The binder covers a mixed surface on a bacterial phosphoglycolate phosphatase. A stretch of exposed backbone and hydrophobic side chains lies at its center, with acidic residues on its flanks and an arginine-bearing helix along one edge. The binder is an 84-residue minibinder. All structures and outcomes described here are model predictions, and none has been checked by experiment.

Target sequence: MTIPKTALDQMELLVFDLDGTLVDSELDLANSVNATLETIGRMPLSVDLIASYVGQGVSVLISRALGAESTSELVERATEIFLSHYREHMLDHTATYPGVREALSELDGRKLAVLTNKPVRFSREMLKGLGLAHCFLQIYGGNSFENKKPDPIGLHRLMEETGAPASRTMMIGDSVSDVLAGRNAGAWTCGVNYGFGAPTLDEVPPDIRIDNLRELPKLLNGKS

Starting binder sequence: NPILEAIRRLTEEQALSLAELDFEDDDNPDASIRRFGEILFDYFREHGLPSADVDEVSLSELYIYRIALRQRLMEVRRERREAQ

Modelled complex:
């Protein structure tokens, strides 16, 4: 799959996932899940297993970490413990992937936004703490709308607010939910191979795949 | 839309004067965007720019105006960096 050169030349709105796309947040998420498990008397899980639970929102992450016998009461309590710990620790190790800062700088002048299934307040605080919030016209999280990705509602809102049509919008992410959200909105899709959700991209191939975010401004700016 | 065009044409001084309107309230987004509109429209009236009554403008239009202001602020800041 490829994107026509004429569409690349006309791209207006670029929408990014956060975890696994802009930021490598795996260790801090895993540390906060394991701190939560310890608080409630449970054994820790491996970082890799916890990472496999990321991407569908916090309650799904916690429910999966607790396992099949978890009650809704326990999930709710554990979620509150997790969020309290994560608020204090989400930037202990979390950093941008290589090339992300450079790519965002080279895309300056374009309409950039974040659309993540992570809660919106955490997402804004993380991007502010990393010095990146100013790059984006808008940041929407998993609790910004009635439905999370792969539902297209967030992309539709961003298109409306910016005036960008679907044919000039690109969703950039590392997982199936990003590709499906873009497709469901009629937008172009870009998958990043370096994110921890990238193995799922083979199941629902994006229009293009890249190994470093710096490839994106080269593709979009190469004709100027 | 004369208000949208006025936002896009704000001078550096005007845009930077409005930079404090670049805020979010995730707990009460509708009230936040209406307060944005009230302050924006008061500023536009005071400076002889096209304006409106916030009660006569849809929430959707107010969100569009805020994004346009953010775009203009980004342009102004970029132009300052490039001039240095």
């Amino acid at each position: 799959m490829t994107i026509p050169k004429t569409a690349l030349d006309q791209m207006e709105l670029l929408v990014f996932d956060l975890d696994g796309t802009l930021v490598d947040s795996e260790l801090d998420l895993a540390n906060s899940v394991n701190a939560t498990l310890e608080t409630i008397g449970r054994m820790p899980l491996s970082v890799d297993l916890i990472a496999s639970y990321v991407g569908q929102g916090v309650s799904v992450l916690i429910s999966r970490a607790l396992g099949a016998e978890s009650t809704s009461e326990l999930v709710e309590r554990a979620t509150e413990i997790f969020l309290s710990h994560y608020r204090e620790h989400m930037l202990d190790h979390t950093a941008t992937y290589p090339g992300v800062r450079e790519a965002l700088s080279e895309l300056d002048g374009r309409k950039l936004a974040v659309l993540t299934n992570k809660p919106v307040r955490f997402s804004r605080e993380m991007l502010k703490g990393l010095g990146l919030a100013h790059c984006f016209l808008q940041i929407y999280g998993g609790n910004s709308f009635e439905n999370k990705k792969p539902d297209p509602i967030g992309l539709h809102r961003l298109m409306e607010e910016t005036g960008a049509p679907a044919s000039r919008t690109m969703m950039i992410g590392d997982s199936v939910s990003d590709v499906l959200a873009g497709r469901n909105a009629g937008a172009w899709t870009c998958g990043v191979n370096y994110g921890f959700g990238a193995p799922t991209l083979d199941e629902v191939p994006p229009d293009i795949r890249i190994d470093n975010l710096r490839e994106l401004p080269k593709l979009l700016n190469g004709k100027s | 839309n004369p208000i949208l065009e006025a936002i896009r044409r704000l001078t550096e001084e005007q845009a930077l004067s409005l930079a404090e309107l670049d805020f979010e309230d995730d707990d009460n987004p509708d009230a936040s965007i209406r307060r944005f509109g009230e302050i924006l429209f008061d500023y536009f009236r005071e400076h002889g720019l096209p304006s409106a009554d916030v009660d006569e403008v849809s929430l959707s239009e107010l969100y569009i105006y805020r994004i346009a202001l953010r775009q203009r602020l980004m342009e102004v800041r970029r132009e300052r960096r490039e001039a240095q």

In the starting design, the binder's fourth helix runs across the site. Its S60, Y63 and I64 meet target E160 and E161, its I67, R70, Q71 and M74 gather around target L137, and its R78 and R81 reach target D108. A binder loop carrying E24, D26 and D27 faces the target helix bearing V120, R121 and R124. Each variant makes one substitution in the working design, meaning the best design so far, and is compared with it.

## Variant 1: R70E

R70E is likely to be strongly detrimental to binding, relative to the working design. Binder R70, on the fourth helix, lies against target L137 and hydrogen-bonds to its backbone. Glutamate is shorter, carries the opposite charge and cannot donate a hydrogen bond to a backbone carbonyl. The model finds no reliable placement for this variant, so any link to the missing bond is an inference. R70 stays.

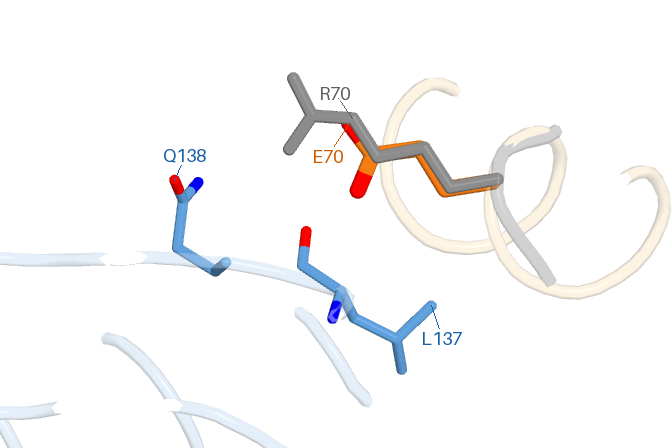
R70E, with the variant laid onto the earlier design's pose near target L137 and Q138; the old side chain is gray, the new one orange and the target's residues blue. The close-ups each come from a single predicted structure, whose polar contacts are dashed; some don't hold up in repeat predictions, and the text doesn't count them.

## Variant 2: D27M

Versus the working design, D27M is predicted to bind worse. D27 sits in the binder's loop and forms a salt bridge with target R121, whereas methionine makes no lasting contact with the target. The likely cost is a lost charge pair with no hydrophobic contact to replace it. D27 is kept.

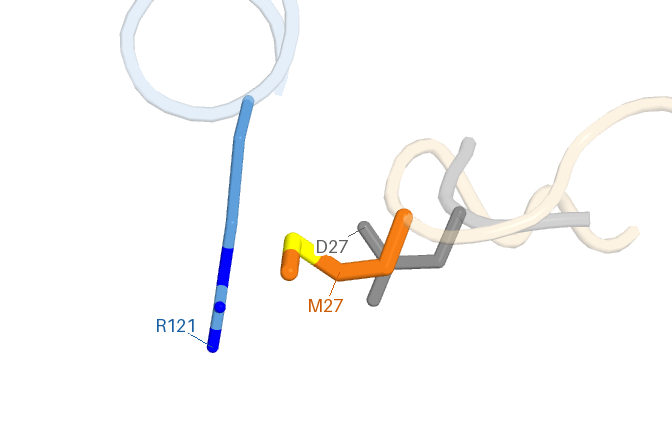
D27M beside target R121.

## Variant 3: R70I

At first look, R70I seems to hurt predicted binding badly. Isoleucine still touches target L137, but it cannot make the arginine's backbone hydrogen bond. Elsewhere, binder E24 stops resting against target R124. Hydrophobic contact with L137 appears to be an inadequate replacement for what arginine supplies, and the substitution is dropped.

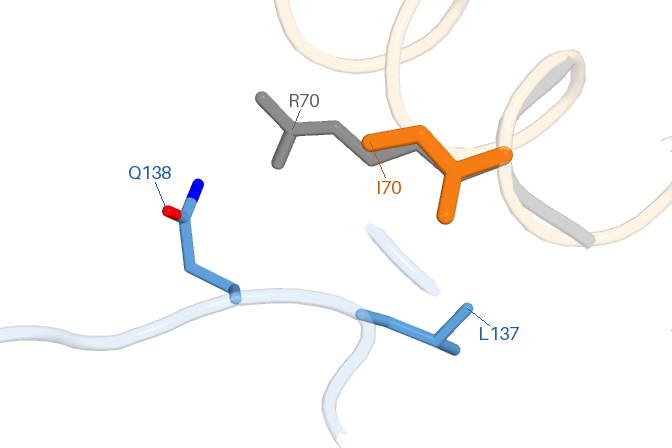
R70I beside target L137 and Q138.

## Variant 4: I64N

In summary, I64N is a large predicted setback. Binder I64, on the fourth helix, rests against target E161. Although glutamate ends in a charge, its methylene groups offer a nonpolar surface that isoleucine can cover. Asparagine is more polar and less favorable in a helix, and with it the complex has no dependable modelled arrangement. Poorer packing or a less stable helix could be responsible. I64 stays.

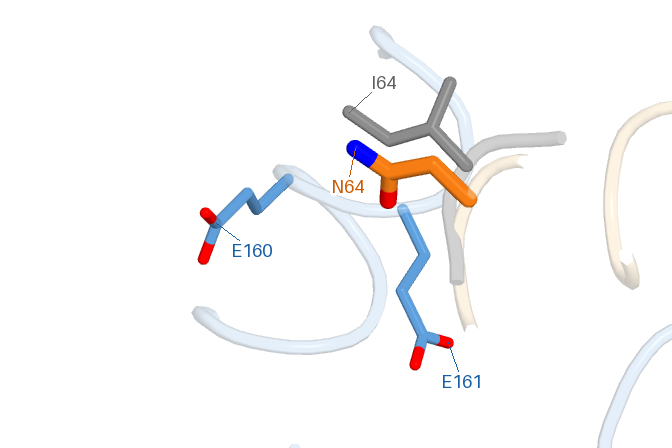
I64N beside target E160 and E161.

## Variant 5: D26Q

If D26Q is made, the binder is expected to bind the target worse. D26, in the binder's loop, touches target V120 and forms a salt bridge with R124. Glutamine preserves the V120 contact but, being neutral, loses the salt bridge. This points to charge as the useful feature, and D26 is retained.

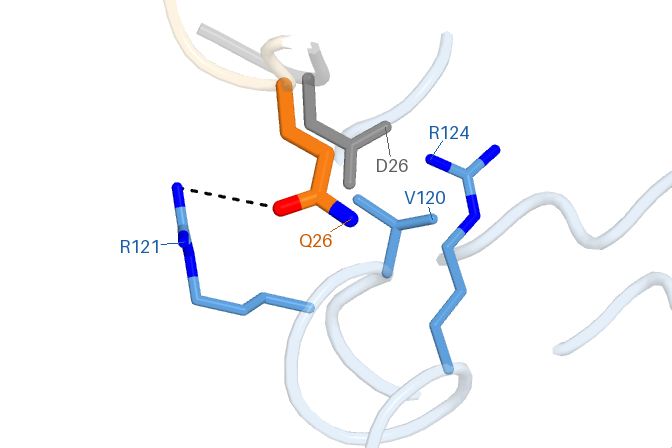
D26Q beside target V120, R121 and R124.

## Variant 6: I67V

With I67V, predicted binding comes out stronger than for the working design. Binder position 67, on the fourth helix, fits against target L137, E161 and T162. Valine keeps these partners while being one carbon smaller, and nearby binder I64 gains contact with target E160. The smaller side chain may let the helix settle more closely onto the surface. I67V is carried into the working design.

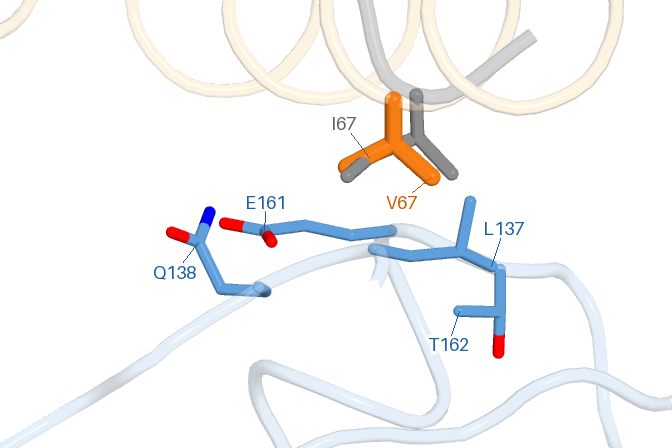
I67V beside target L137, Q138, E161 and T162.

## Variant 7: M74Q

M74Q is likely to benefit binding, relative to the working design. Methionine at this position on the binder's fourth helix lies against target F136 and L137. Glutamine gives up that packing and hydrogen-bonds to the backbone of target H134 and C135.

Backbone carbonyls near the end of a helix often lack partners within their own chain. Glutamine has about the reach of methionine and ends in an amide that can donate to such groups, which plausibly explains the gain. The working design now carries both I67V and M74Q.

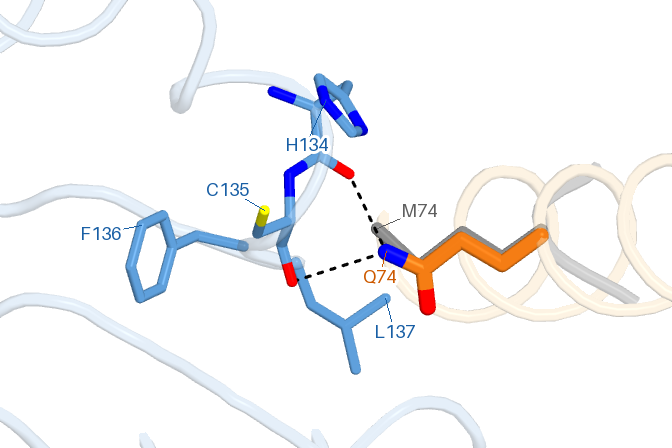
M74Q beside target H134, C135, F136 and L137.

## Variant 8: D26Y

Compared with the working design, D26Y binds worse in the model. Binder D26 at this stage touches target V120 and R121 and pairs with R124. Tyrosine lies against both arginines but loses the salt bridge and the V120 contact. Binder E24 also stops resting on R124, and binder R70 ends up near that same target arginine, bringing like charges together. An aromatic ring can stack on arginine, but here that apparently does not repay the loss of the acid. D26 stays.

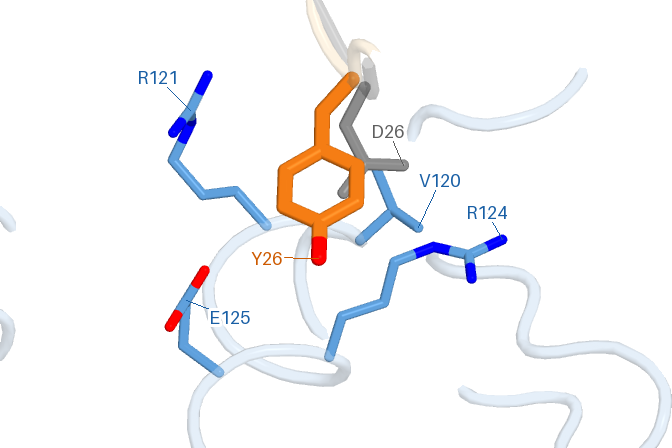
D26Y beside target V120, R121, R124 and E125.

## Variant 9: Q74I

A quick assessment of Q74I is that it seems to hurt predicted binding severely. Isoleucine touches target L137 but cannot form glutamine's hydrogen bonds to the H134 and C135 backbone. Elsewhere, binder R70 gains a hydrogen bond to target Q138 and binder R78 gains one to the backbone of target D108, while binder D26 loses contact with target R121. The new bonds do not rescue the variant, which suggests that those made by Q74 are especially valuable. Q74 is kept.

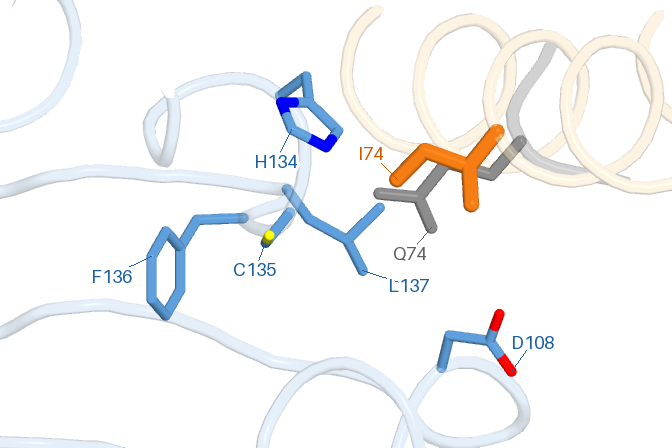
Q74I beside target D108, H134, C135, F136 and L137.

## Variant 10: R70A

Overall, R70A is a predicted setback. Alanine still touches target L137, but the backbone hydrogen bond disappears. So do the contacts of binder D26 with target R121 and of binder Q71 with target K111. As with glutamate and isoleucine, the side chain lacks arginine's long reach and donor group. The contacts do not explain why the penalty is milder than for isoleucine, which was tried in an earlier working design. R70 remains.

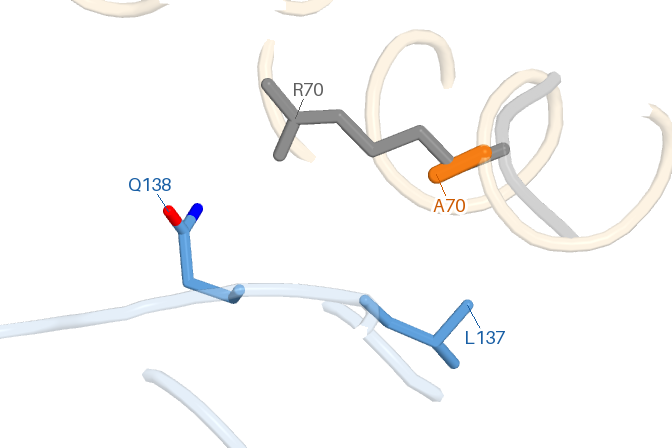
R70A beside target L137 and Q138.

## Variant 11: D26T

If D26T is made, the model expects the binder to hold the target less well. Threonine is close to aspartate in size and touches target V120 and R124, but it forms no salt bridge and no longer contacts R121. A small polar side chain therefore seems insufficient without the negative charge. The working design is unchanged.

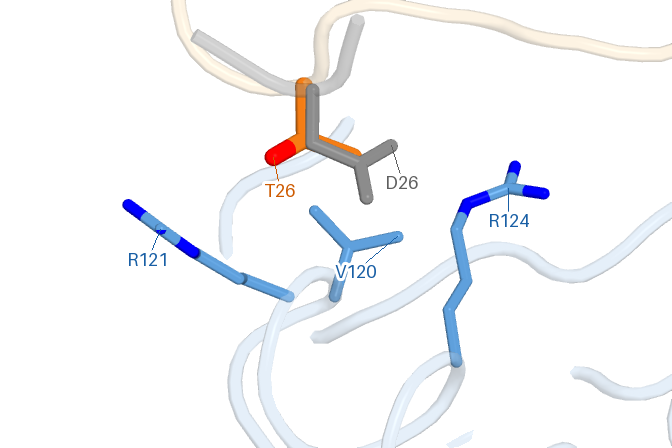
D26T beside target V120, R121 and R124.

## Variant 12: D26W

With D26W, computed binding comes out weaker than for the working design. Tryptophan behaves much as tyrosine does, lying against target R121 and R124 while giving up the salt bridge and the V120 contact. Again binder E24 loses its packing against R124, and binder R70 comes close to that positive charge. Glutamine, tyrosine, threonine and tryptophan differ widely in shape, so their shared lack of charge is the simplest explanation for their results. D26 is retained.

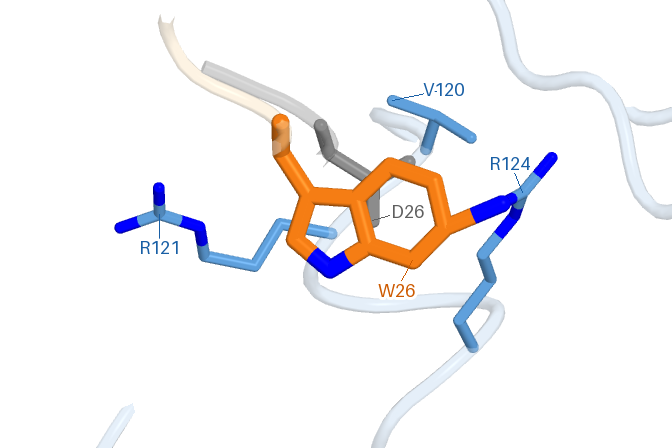
D26W beside target V120, R121 and R124.

## Variant 13: Q74E

Relative to the working design, Q74E is likely to be highly detrimental to binding. Glutamate has nearly the shape of glutamine, but replaces the donor amide with a negatively charged acceptor. Facing the backbone carbonyls of target H134 and C135, it would be expected to repel where glutamine bonds. The model cannot place this variant with confidence, so that explanation rests on chemistry alone. Q74 stays.

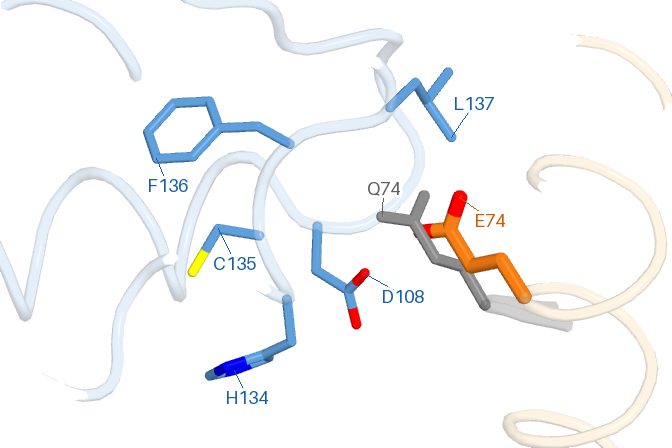
Q74E beside target D108, H134, C135, F136 and L137.

## Variant 14: Q74Y

Versus the working design, Q74Y is predicted to bind far worse. Tyrosine hydrogen-bonds to the backbone of target H134 and F136 and lies against H134, F136 and L137, while glutamine's bond to C135 is lost. The new contacts look favorable and do not by themselves explain so large a drop. The rigid, bulky ring may fit poorly where a slim amide fits well, in which case simply offering a donor is not enough. Q74 is kept.

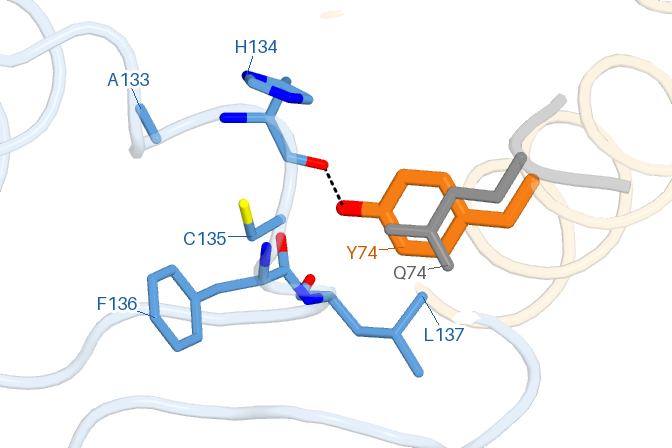
Q74Y beside target A133, H134, C135, F136 and L137.

## Variant 15: D27S

On a quick reading, D27S seems to hurt predicted binding. Serine loses the salt bridge to target R121 and has no consistent contact of its own. Binder D26 also loses touch with R121, although binder R70 gains a hydrogen bond to target Q138. Since both a small polar residue and the hydrophobic methionine fall short, the charge of D27 is probably what matters. D27 remains.

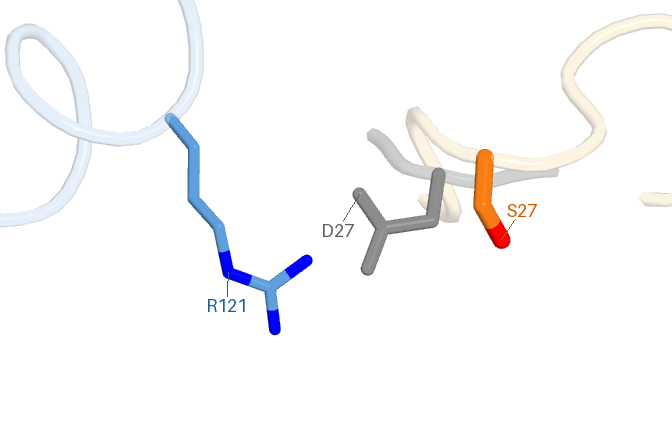
D27S beside target R121.

## Variant 16: R78Y

In short, R78Y is a major predicted setback. R78, toward the end of the binder's fourth helix, forms a salt bridge with target D108. Tyrosine is uncharged and only grazes that aspartate. The result suggests that this charge pair helps secure the end of the helix, even with binder R81 available nearby. R78 is retained.

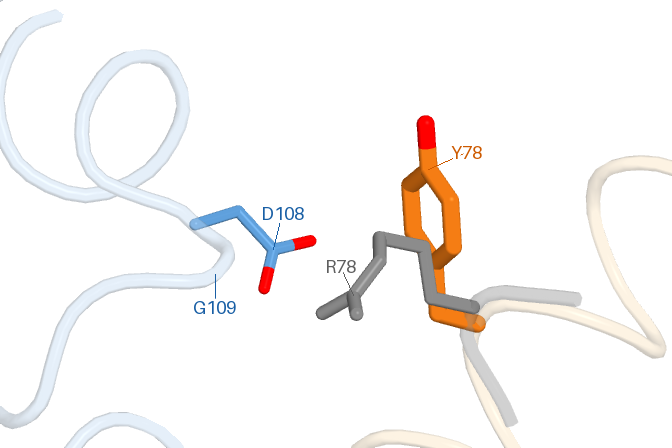
R78Y beside target D108 and G109.

## Variant 17: I64D

If I64D is made, the binder is expected to bind the target much worse. In the working design, I64 rests against target E160 and E161. Aspartate removes that nonpolar contact and puts a negative charge next to the glutamates, and no trustworthy model of the complex emerges. Repulsion may contribute, but neutral asparagine also fares badly. Lost hydrophobic packing or weaker helix formation would account for both results. I64 stays.

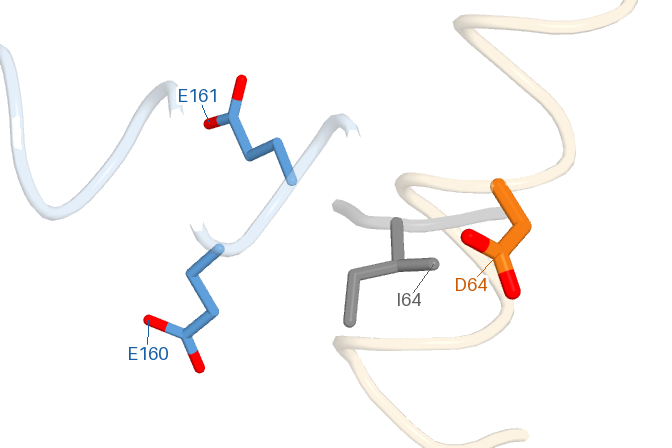
I64D beside target E160 and E161.

## The resulting design

The best design overall carries I67V and M74Q. It is predicted to bind better than the starting design, and its interface is modelled with confidence.

Final binder sequence: NPILEAIRRLTEEQALSLAELDFEDDDNPDASIRRFGEILFDYFREHGLPSADVDEVSLSELYIYRVALRQRLQEVRRERREAQ

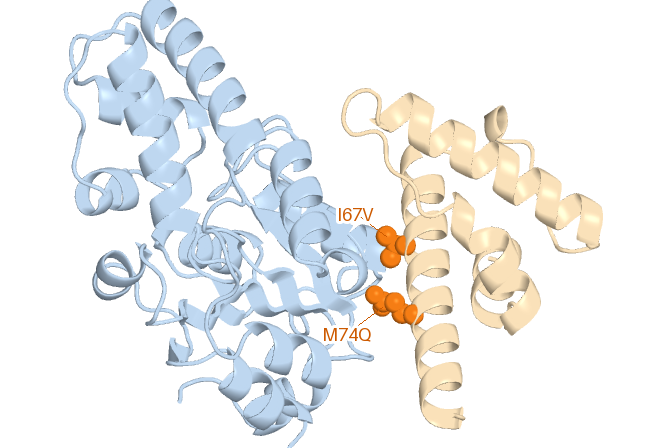
The whole final complex, with the target in pale blue, the binder in pale orange and the side chains that differ from the start as orange spheres.

## What this target wants

At the center of the site, the predictions favor side chains that hydrogen-bond to the target's exposed backbone: arginine at binder position 70 for L137, and glutamine at 74 for H134 and C135. Next to these, they favor nonpolar packing, with valine preferred over isoleucine at 67 and isoleucine at 64 covering target E160 and E161.

Around the edges, they favor complementary charge: aspartates at binder 26 and 27 for target R124 and R121, and arginine at 78 for target D108. Binder E24, S60, Y63, Q71 and R81 also contact the target, but are never varied, so their preferences remain open.

The predictions argue against neutral replacements for the salt bridges at 26, 27 and 78, and against short polar residues at 64. They also disfavor acids or purely hydrophobic side chains at 70 and 74, and a bulky ring at 74 even when it adds contacts.